The target is 7,8-dihydroneopterin aldolase from Maricaulaceae: MKLEPVRPGAAPAARPAHAGERTSVRVRGLRLEAEVGVYDSERGRRQPVRIDLTAEVDASAASPSGRLAEAVNYAALAETVRQIVLSRHHDLLEDLAQLIADTLFADPRITRLNLEIDKLTALDDADSVGVTLERWR

The starting design is a 71-residue minibinder: LLEMYLRLIPNLVERLAEVRRRKREAEERGEGEEAREALEREEENLIQMLDFLIAAYRQARRRAARAARAR

The predicted pose of the binder on its target:
């Protein structure tokens, strides 16, 4: 799948006072075939998961140059999550969520993260089951 | 935890080097704007991915070093 980078806030200039404005970059409905879960039937088997991610970005950290490489873009977020999820089997969705958050939050431009990880086929009578993690600084 | 970063980072560095080689080739051949822009987007994505992973690796390593000294 080809993703085009979108610059949140397109290089907004540093603001001297609080304007009551926040910029977020998001990926909704990222679908992956992942190895997750603690049951023996889940090991060695991929199952459909869906990940939703919203990251608040510090607009004051935007470079004056406005180059795409200087802004957090959704394609890099999505692919980073994909690499983490597919890197190995993850026993608990909670631990996978913590790992994704630890990785992304090491970048100081991200000030708040909302992350949802859902198993799509784990419970017949529900559309999905999963975990939500929110982190802020 | 550190093992994951140590596996992913070198793989992405190699992918970045390959994209940079392809960019040089595209310029030498005079390839069209669409092809060059796709390579530039791929390079930018890889750089940001490495930024996330390298920063996270350094932070995890510092935590592990502090925990070892506190014992």
């Amino acid at each position: 799948m080809k993703l085009e980078p979108v610059r949140p806030g397109a290089a907004p200039a540093a603001r001297p006072a609080h304007a009551g404005e926040r910029t977020s970059v998001r990926v909704r409905g990222l679908r992956l075939e992942a190895e997750v879960g603690v049951y023996d039937s889940e090991r060695g088997r991929r199952q459909p998961v869906r990940i939703d991610l919203t990251a608040e970005v510090d607009a004051s950290a935007a470079s004056p140059s406005g180059r795409l490489a200087e802004a957090v873009n959704y394609a890099a977020l999505a692919e980073t999550v994909r690499q983490i999820v597919l890197s190995r089997h993850h026993d608990l969705l909670e631990d996978l969520a913590q790992l994704i958050a630890d990785t992304l939050f090491a970048d100081p431009r991200i000030t708040r993260l909302n992350l949802e990880i859902d198993k799509l086929t784990a419970l017949d009578d529900a559309d999905s089951v999963g975990v939500t993690l929110e982190r802020w600084r | 935890l550190l093992e994951m970063y140590l596996r992913l980072i070198p793989n992405l560095v190699e992918r970045l080097a390959e994209v940079r080689r392809r960019k040089r080739e595209a310029e030498e051949r005079g390839e069209g704007e669409e092809a060059r822009e796709a390579l530039e987007r791929e390079e930018e994505n890889l750089i940001q991915m490495l930024d996330f992973l390298i920063a996270a690796y350094r932070q995890a390593r510092r935590r592990a070093a502090r925990a070892a000294r506190a014992r």

The site is a mostly helical face of the target, with loops at its edges. From binder helix 1, Met4 rests against target Ile84, Ser87 and Leu99, while binder Tyr5 and Arg7 hydrogen bond to target Thr103 and the Ser87 backbone, respectively. From helix 2, Gln48 bonds to the backbone of target Ala71 and Asn73, and binder Phe52 covers a largely nonpolar patch around target Leu77 and Leu104. Every structure and binding outcome here comes from computation, not experiment. The starting design is the first running best.

Variant 1 makes the binder replacements R15M, N45L and F52H, and predicted binding is much weaker. No reliable pose emerges. Binder Arg15 and Asn45 only graze the target, whereas Phe52 contacts target Ala76, Leu77, Thr80, Leu104, Asp107 and Ile110. Polar histidine may suit that patch poorly, though its effect cannot be separated from the other two.

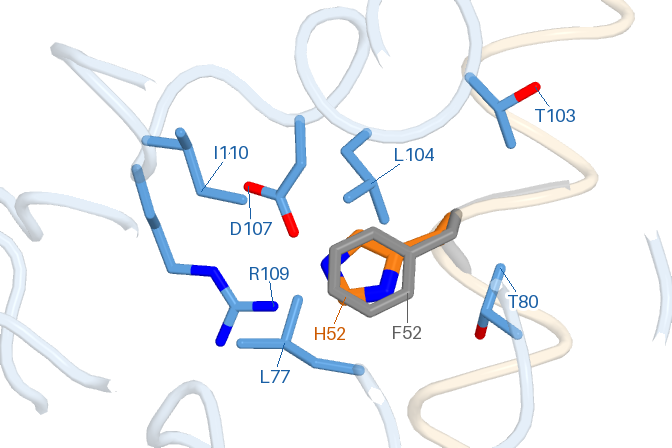
F52H laid onto the earlier pose, with the old side chain gray, the new one orange and target residues, including Leu77, Leu104 and Ile110, blue. Here and below, any dashes link polar atoms that lie close in one sampled model; the text counts only contacts that most of the models share.

Variant 2, with R41D, L53D and R63Y, is predicted to be very harmful. The binder has no dependable placement. Its Arg41 has no steady contact to lose, and its Leu53 and Arg63 only brush target Thr103 and Asp102, respectively. Lost contacts explain little, but a carboxylate at 53 may be costly to shield from water.

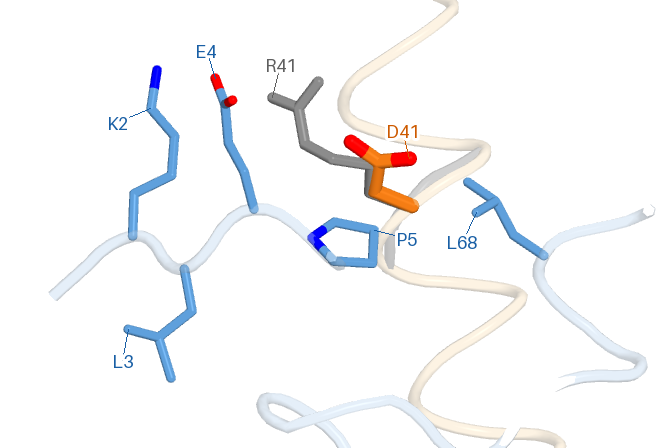
R41D laid onto the earlier pose, near target Lys2, Glu4, Pro5 and Leu68.

Variant 3 pairs Y5F with N45Q and gives much weaker predicted binding. The binder adopts another pose, in which neither new side chain holds a contact. Phenylalanine lacks the hydroxyl that lets binder Tyr5 bond to target Thr103, so that bond may help position helix 1, although Gln45 could also contribute.

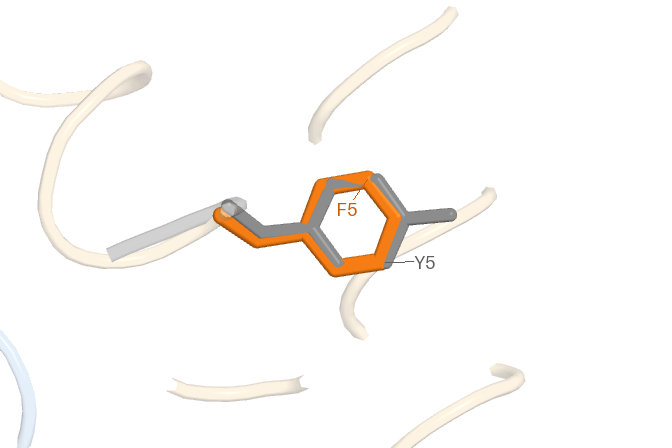
Y5F, with the old binder laid onto the new pose and no target residue close enough to draw.

In variant 4, M4L and L53E together are predicted to be very harmful. The model settles on no clear pose. Branched leucine may not reproduce the fit of flexible Met4 against target Ile84, Ser87 and Leu99, and binder position 53 again brings an acid near target Thr103.

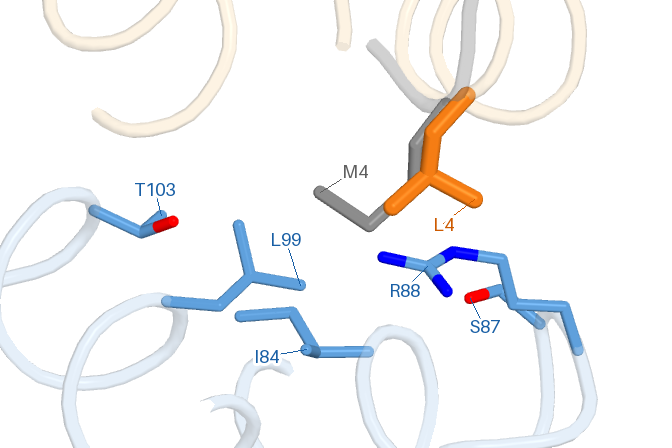
M4L laid onto the earlier pose, beside target Ile84, Ser87 and Leu99.

Variant 5 carries M4F and L8R, and predicted binding is far weaker. Binder Phe4 meets target Gln83, Ile84 and Ser87 but misses Leu99, and the arginine only skims target Gln83, where leucine was seated. Binder Arg7 loses its backbone bond, and Phe52 loses target Thr80 and Ile110. The bulkier pair seems to disturb both helices.

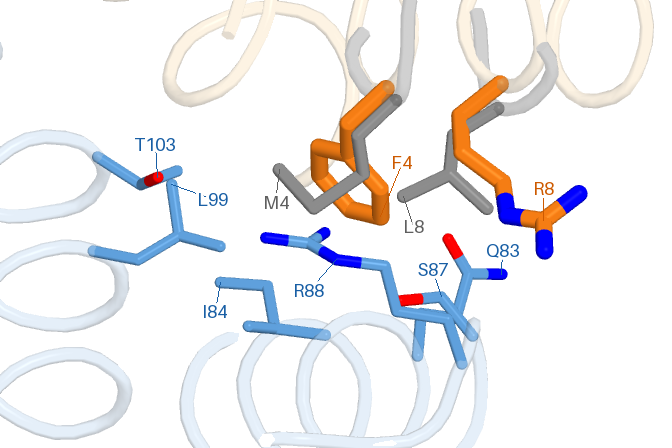
M4F and L8R with target Gln83, Ile84, Ser87 and Leu99.

Variant 6 introduces L8V and R41I, which are predicted to be harmless. Valine preserves leucine's contact with target Gln83. Binder Ile41 finds target Pro5, and binder Leu53 gains target Thr80, but these additions bring no clear advantage and the replacements are not kept.

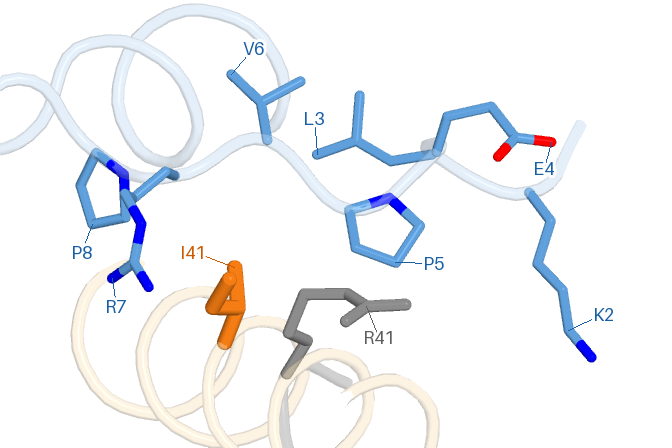
R41I beside the target stretch from Lys2 to Pro8.

With R15Q, F52I and Q59L, variant 7 leaves predicted binding about the same. Binder Ile52 touches only target Thr103 and Leu104, a smaller footprint than the ring's. Binder Leu59 sits more firmly on target Ala106, while position 15 loses its faint contact with target Gln83. An aromatic at 52 appears dispensable. The running best stays.

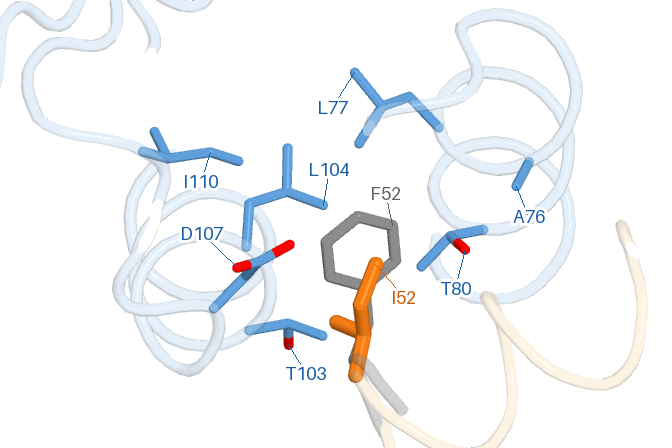
F52I among target Leu77, Thr80, Thr103 and Leu104.

Variant 8 combines E44N, N45I and L53F, and predicted binding is stronger. Binder Ile45 lies against target Ala75, Ala76 and Glu79, where asparagine made only glancing contact. Binder Phe53 spans target Thr80, Gln83, Ile84 and Thr103, where leucine hardly reached. Asn44, like the glutamate it replaces, has no steady partner. Better nonpolar coverage is the likely reason, though no single replacement can take the credit. All three pass into the new running best.

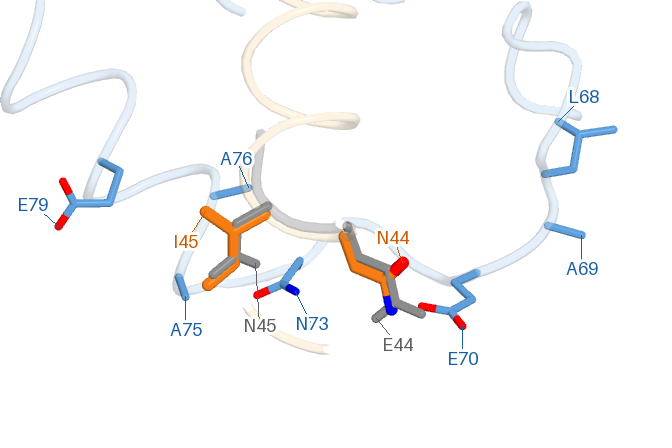
N45I and E44N with target Glu70, Asn73, Ala75, Ala76 and Glu79.

Variant 9 adds M4S, L8Y and I45Y, a set predicted to be very harmful. Binder Tyr45 keeps isoleucine's partners, and Tyr8 gains target Ile84 and a hydrogen bond to Ser87. However, serine at 4 gives up all of methionine's packing, and binder Arg7 loses its backbone bond. The new tyrosine contacts apparently cannot make up for this.

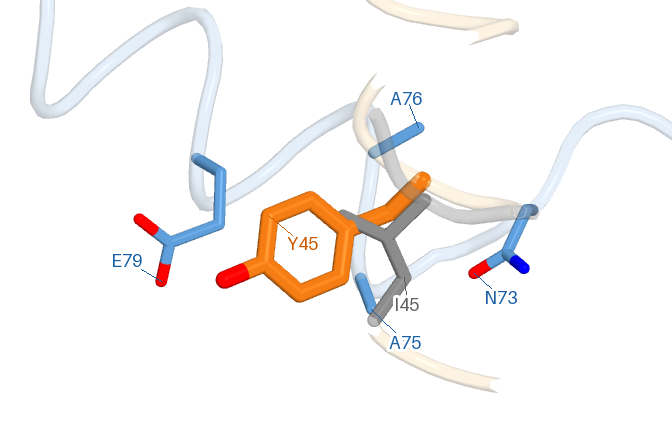
I45Y against target Asn73, Ala75, Ala76 and Glu79.

For variant 10, with A17S and F52I, predicted binding is essentially unchanged. Binder position 17 makes no steady contact either way. Ile52 again trades the ring's broad coverage for target Thr103 and Leu104, and binder Asn44 gains a hydrogen bond to target Asn73. The smaller side chain seems sufficient, but neither replacement is retained.

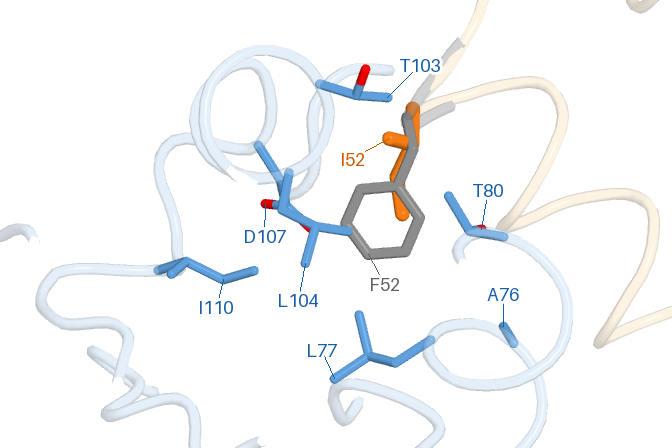
F52I with target Leu77, Thr103, Leu104 and Ile110.

Variant 11 brings L8Q, R41W and D51F and is predicted to be harmless. Binder Gln8 still meets target Gln83, while binder Trp41 and Asn44 both engage target Asn73. Phenylalanine at 51 exchanges a hydrogen bond to target Ser65 for packing against Asp107 and Pro108. Meanwhile, binder Met4 loses target Ile84 and Ser87, and binder Arg7 loses its bond. Gains on helix 2 may offset losses on helix 1, and the running best stands.

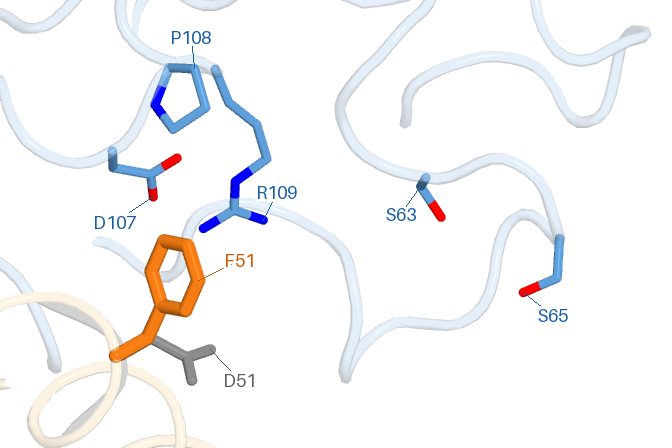
D51F near target Ser65, Asp107, Pro108 and Arg109.

Variant 12 contains M49S, A55Y and A56T, and its predicted binding is much weaker. No convincing pose is found. Serine is probably too short to replace binder Met49 across target Ala76, Glu79 and Gln83. The two binder alanines sit directly against target Ala106 and Thr103, so larger residues there may also crowd the interface.

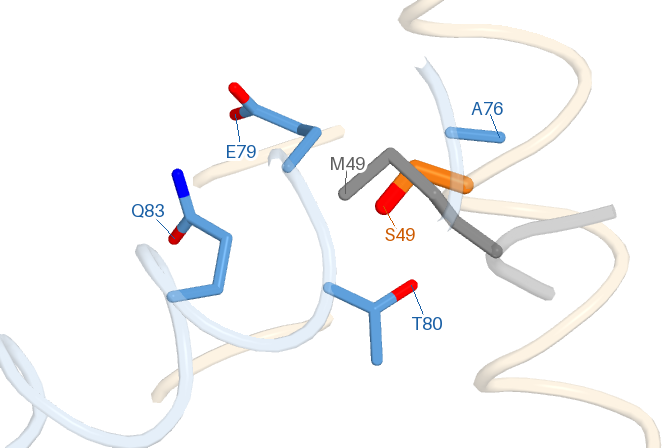
M49S with target Ala76, Glu79, Thr80 and Gln83.

Variant 13, D51Q with F52Y, makes little difference to predicted binding and is not carried forward. Tyrosine keeps the ring's contacts except target Ile110. Glutamine drops the bond to target Ser65 and only brushes target Arg109, suggesting that this bond is not essential.

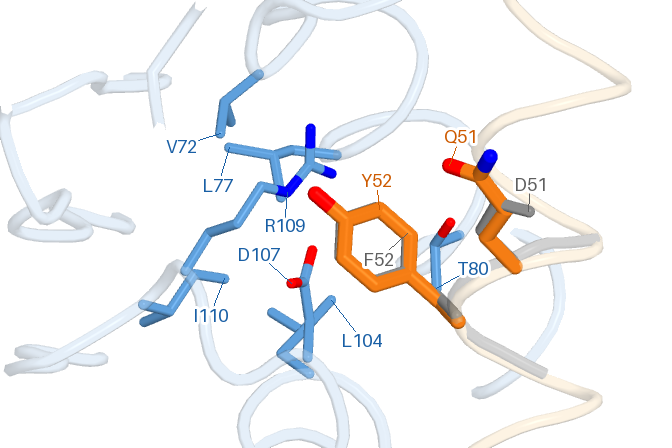
F52Y and D51Q with target Leu77, Thr80, Leu104, Asp107 and Arg109.

In variant 14, L8M, I45T and D51S make predicted binding far weaker. The binder's placement becomes uncertain. Since its positions 8 and 51 have tolerated other changes, suspicion falls on Thr45, which offers less nonpolar surface to target Ala75 and Ala76, but the variant does not isolate it.

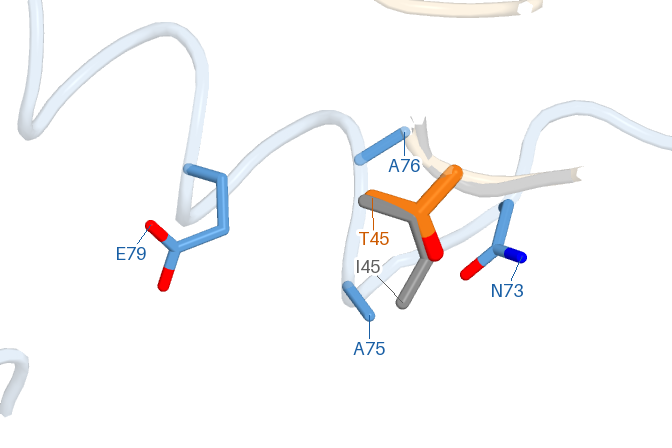
I45T laid onto the earlier pose, beside target Ala75, Ala76 and Glu79.

Variant 15 joins D51Y to Q59P and is predicted to be very harmful. There is no trustworthy pose. Binder Gln59 has only light contact with target Asp102 and Ala106, but proline lacks the backbone amide hydrogen and probably disrupts helix 2. Exchanging the aspartate that bonds to target Ser65 for a ring is less suspect, given variant 11.

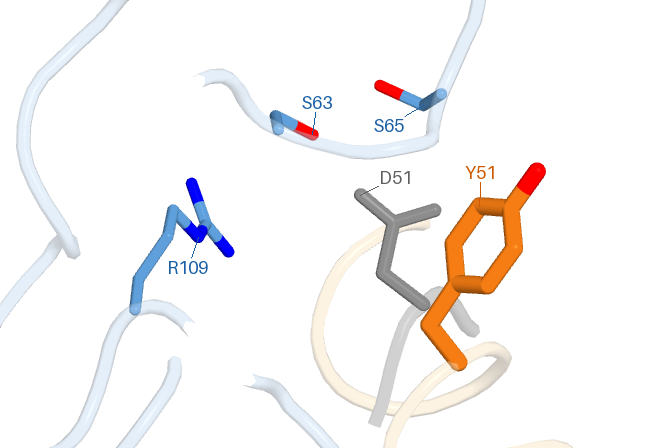
D51Y laid onto the earlier pose, near target Ser63, Ser65 and Arg109.

With F53Y, A55G and R63A in variant 16, predicted binding is much weaker. Binder Tyr53 keeps target Thr80, Ile84 and Thr103 but loses Gln83. Glycine scarcely reaches target Ala106, and alanine at 63 loses a faint contact with target Asp102. These shifts seem small for the outcome. A partly buried hydroxyl or a helix loosened by glycine could add to the cost.

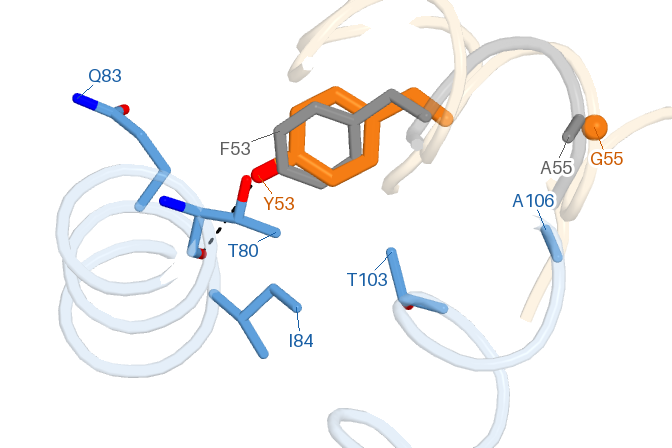
F53Y and A55G with target Thr80, Gln83, Ile84, Thr103 and Ala106.

Variant 17 makes R7K, I45L and A56M, which together are predicted to be very harmful. The pose changes, and none of the three positions keeps a steady contact. Lysine may not reproduce arginine's bond to the target Ser87 backbone, leucine branches differently over target Ala75 and Ala76, and methionine may not fit where alanine meets target Thr103.

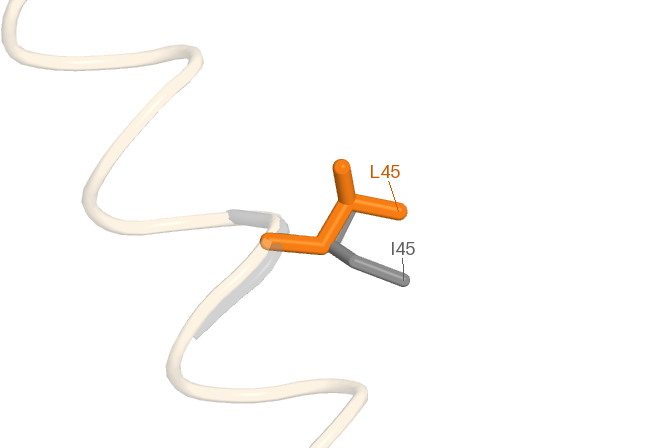
I45L, with the old binder laid onto the new pose and no target residue near enough to draw.

Variant 18 pairs R41W with F52I, and the combination is predicted to be helpful. Unlike the arginine before it, binder Trp41 lies against target Arg7, Asn73 and Ala75, while binder Ile52 contacts only target Thr103. Binder Asn44 gains bonds to target Glu70 and Asn73, and binder Asp51 reaches target Pro64, though binder Gln48 loses target Ala76. Each replacement appears earlier without a net gain, so they may cooperate, with the smaller residue at 52 letting helix 2 settle toward the target loop. Both are kept.

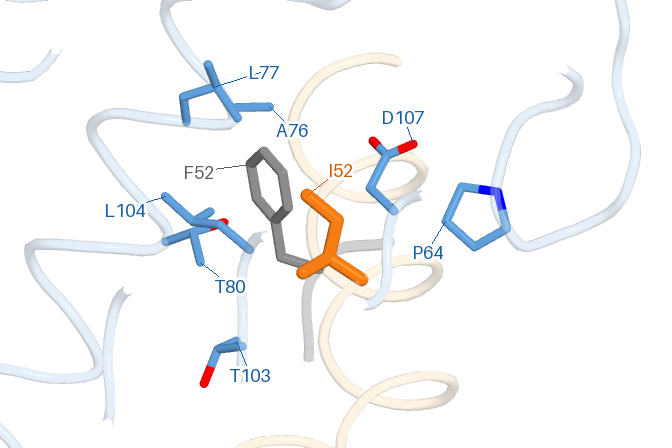
F52I with target Pro64, Leu77, Thr80, Thr103 and Leu104.

Variant 18 is the best design overall, with a confidently modelled interface and stronger predicted binding than the start. It carries R41W, E44N, N45I, F52I and L53F: LLEMYLRLIPNLVERLAEVRRRKREAEERGEGEEAREALEWEENILIQMLDIFIAAYRQARRRAARAARAR

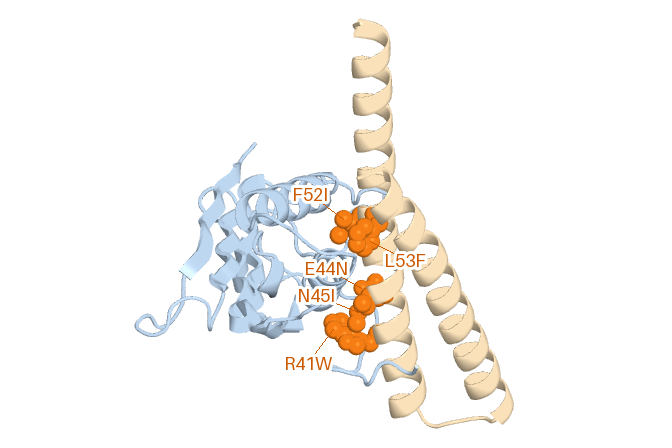
The final complex, with the target pale blue, the binder pale orange and the side chains that differ from the start as orange spheres.

Against this target, the predictions favor a nonpolar stripe along binder helix 2. Trp41 offers a broad ring near target Asn73 and Ala75, binder Ile45 and Met49 cover target Ala76 and Glu79, and binder Phe53 bridges target Thr80, Ile84 and Thr103. Position 52 accepts phenylalanine, tyrosine or isoleucine, with isoleucine favored alongside Trp41. Alanine suits the close approach at 55 and 56.

Around that stripe, the favored design uses polar side chains. Binder Asn44 and Gln48 bond to the target loop from Glu70 to Asn73, and the more replaceable Asp51 bonds to target Ser65 and forms a salt bridge with target Arg67. On helix 1, the predictions favor flexible Met4 for packing and Tyr5 and Arg7 for hydrogen bonds, with some freedom at 8.

They disfavor acids at 53, histidine at 52, small polar residues at 4, 45 or 49, extra bulk at 55 and 56, and glycine or proline within helix 2. Nonpolar character alone may not suffice, since every variant with leucine at 4 or 45 has much weaker predicted binding. All of these preferences are inferred from replacements made in groups.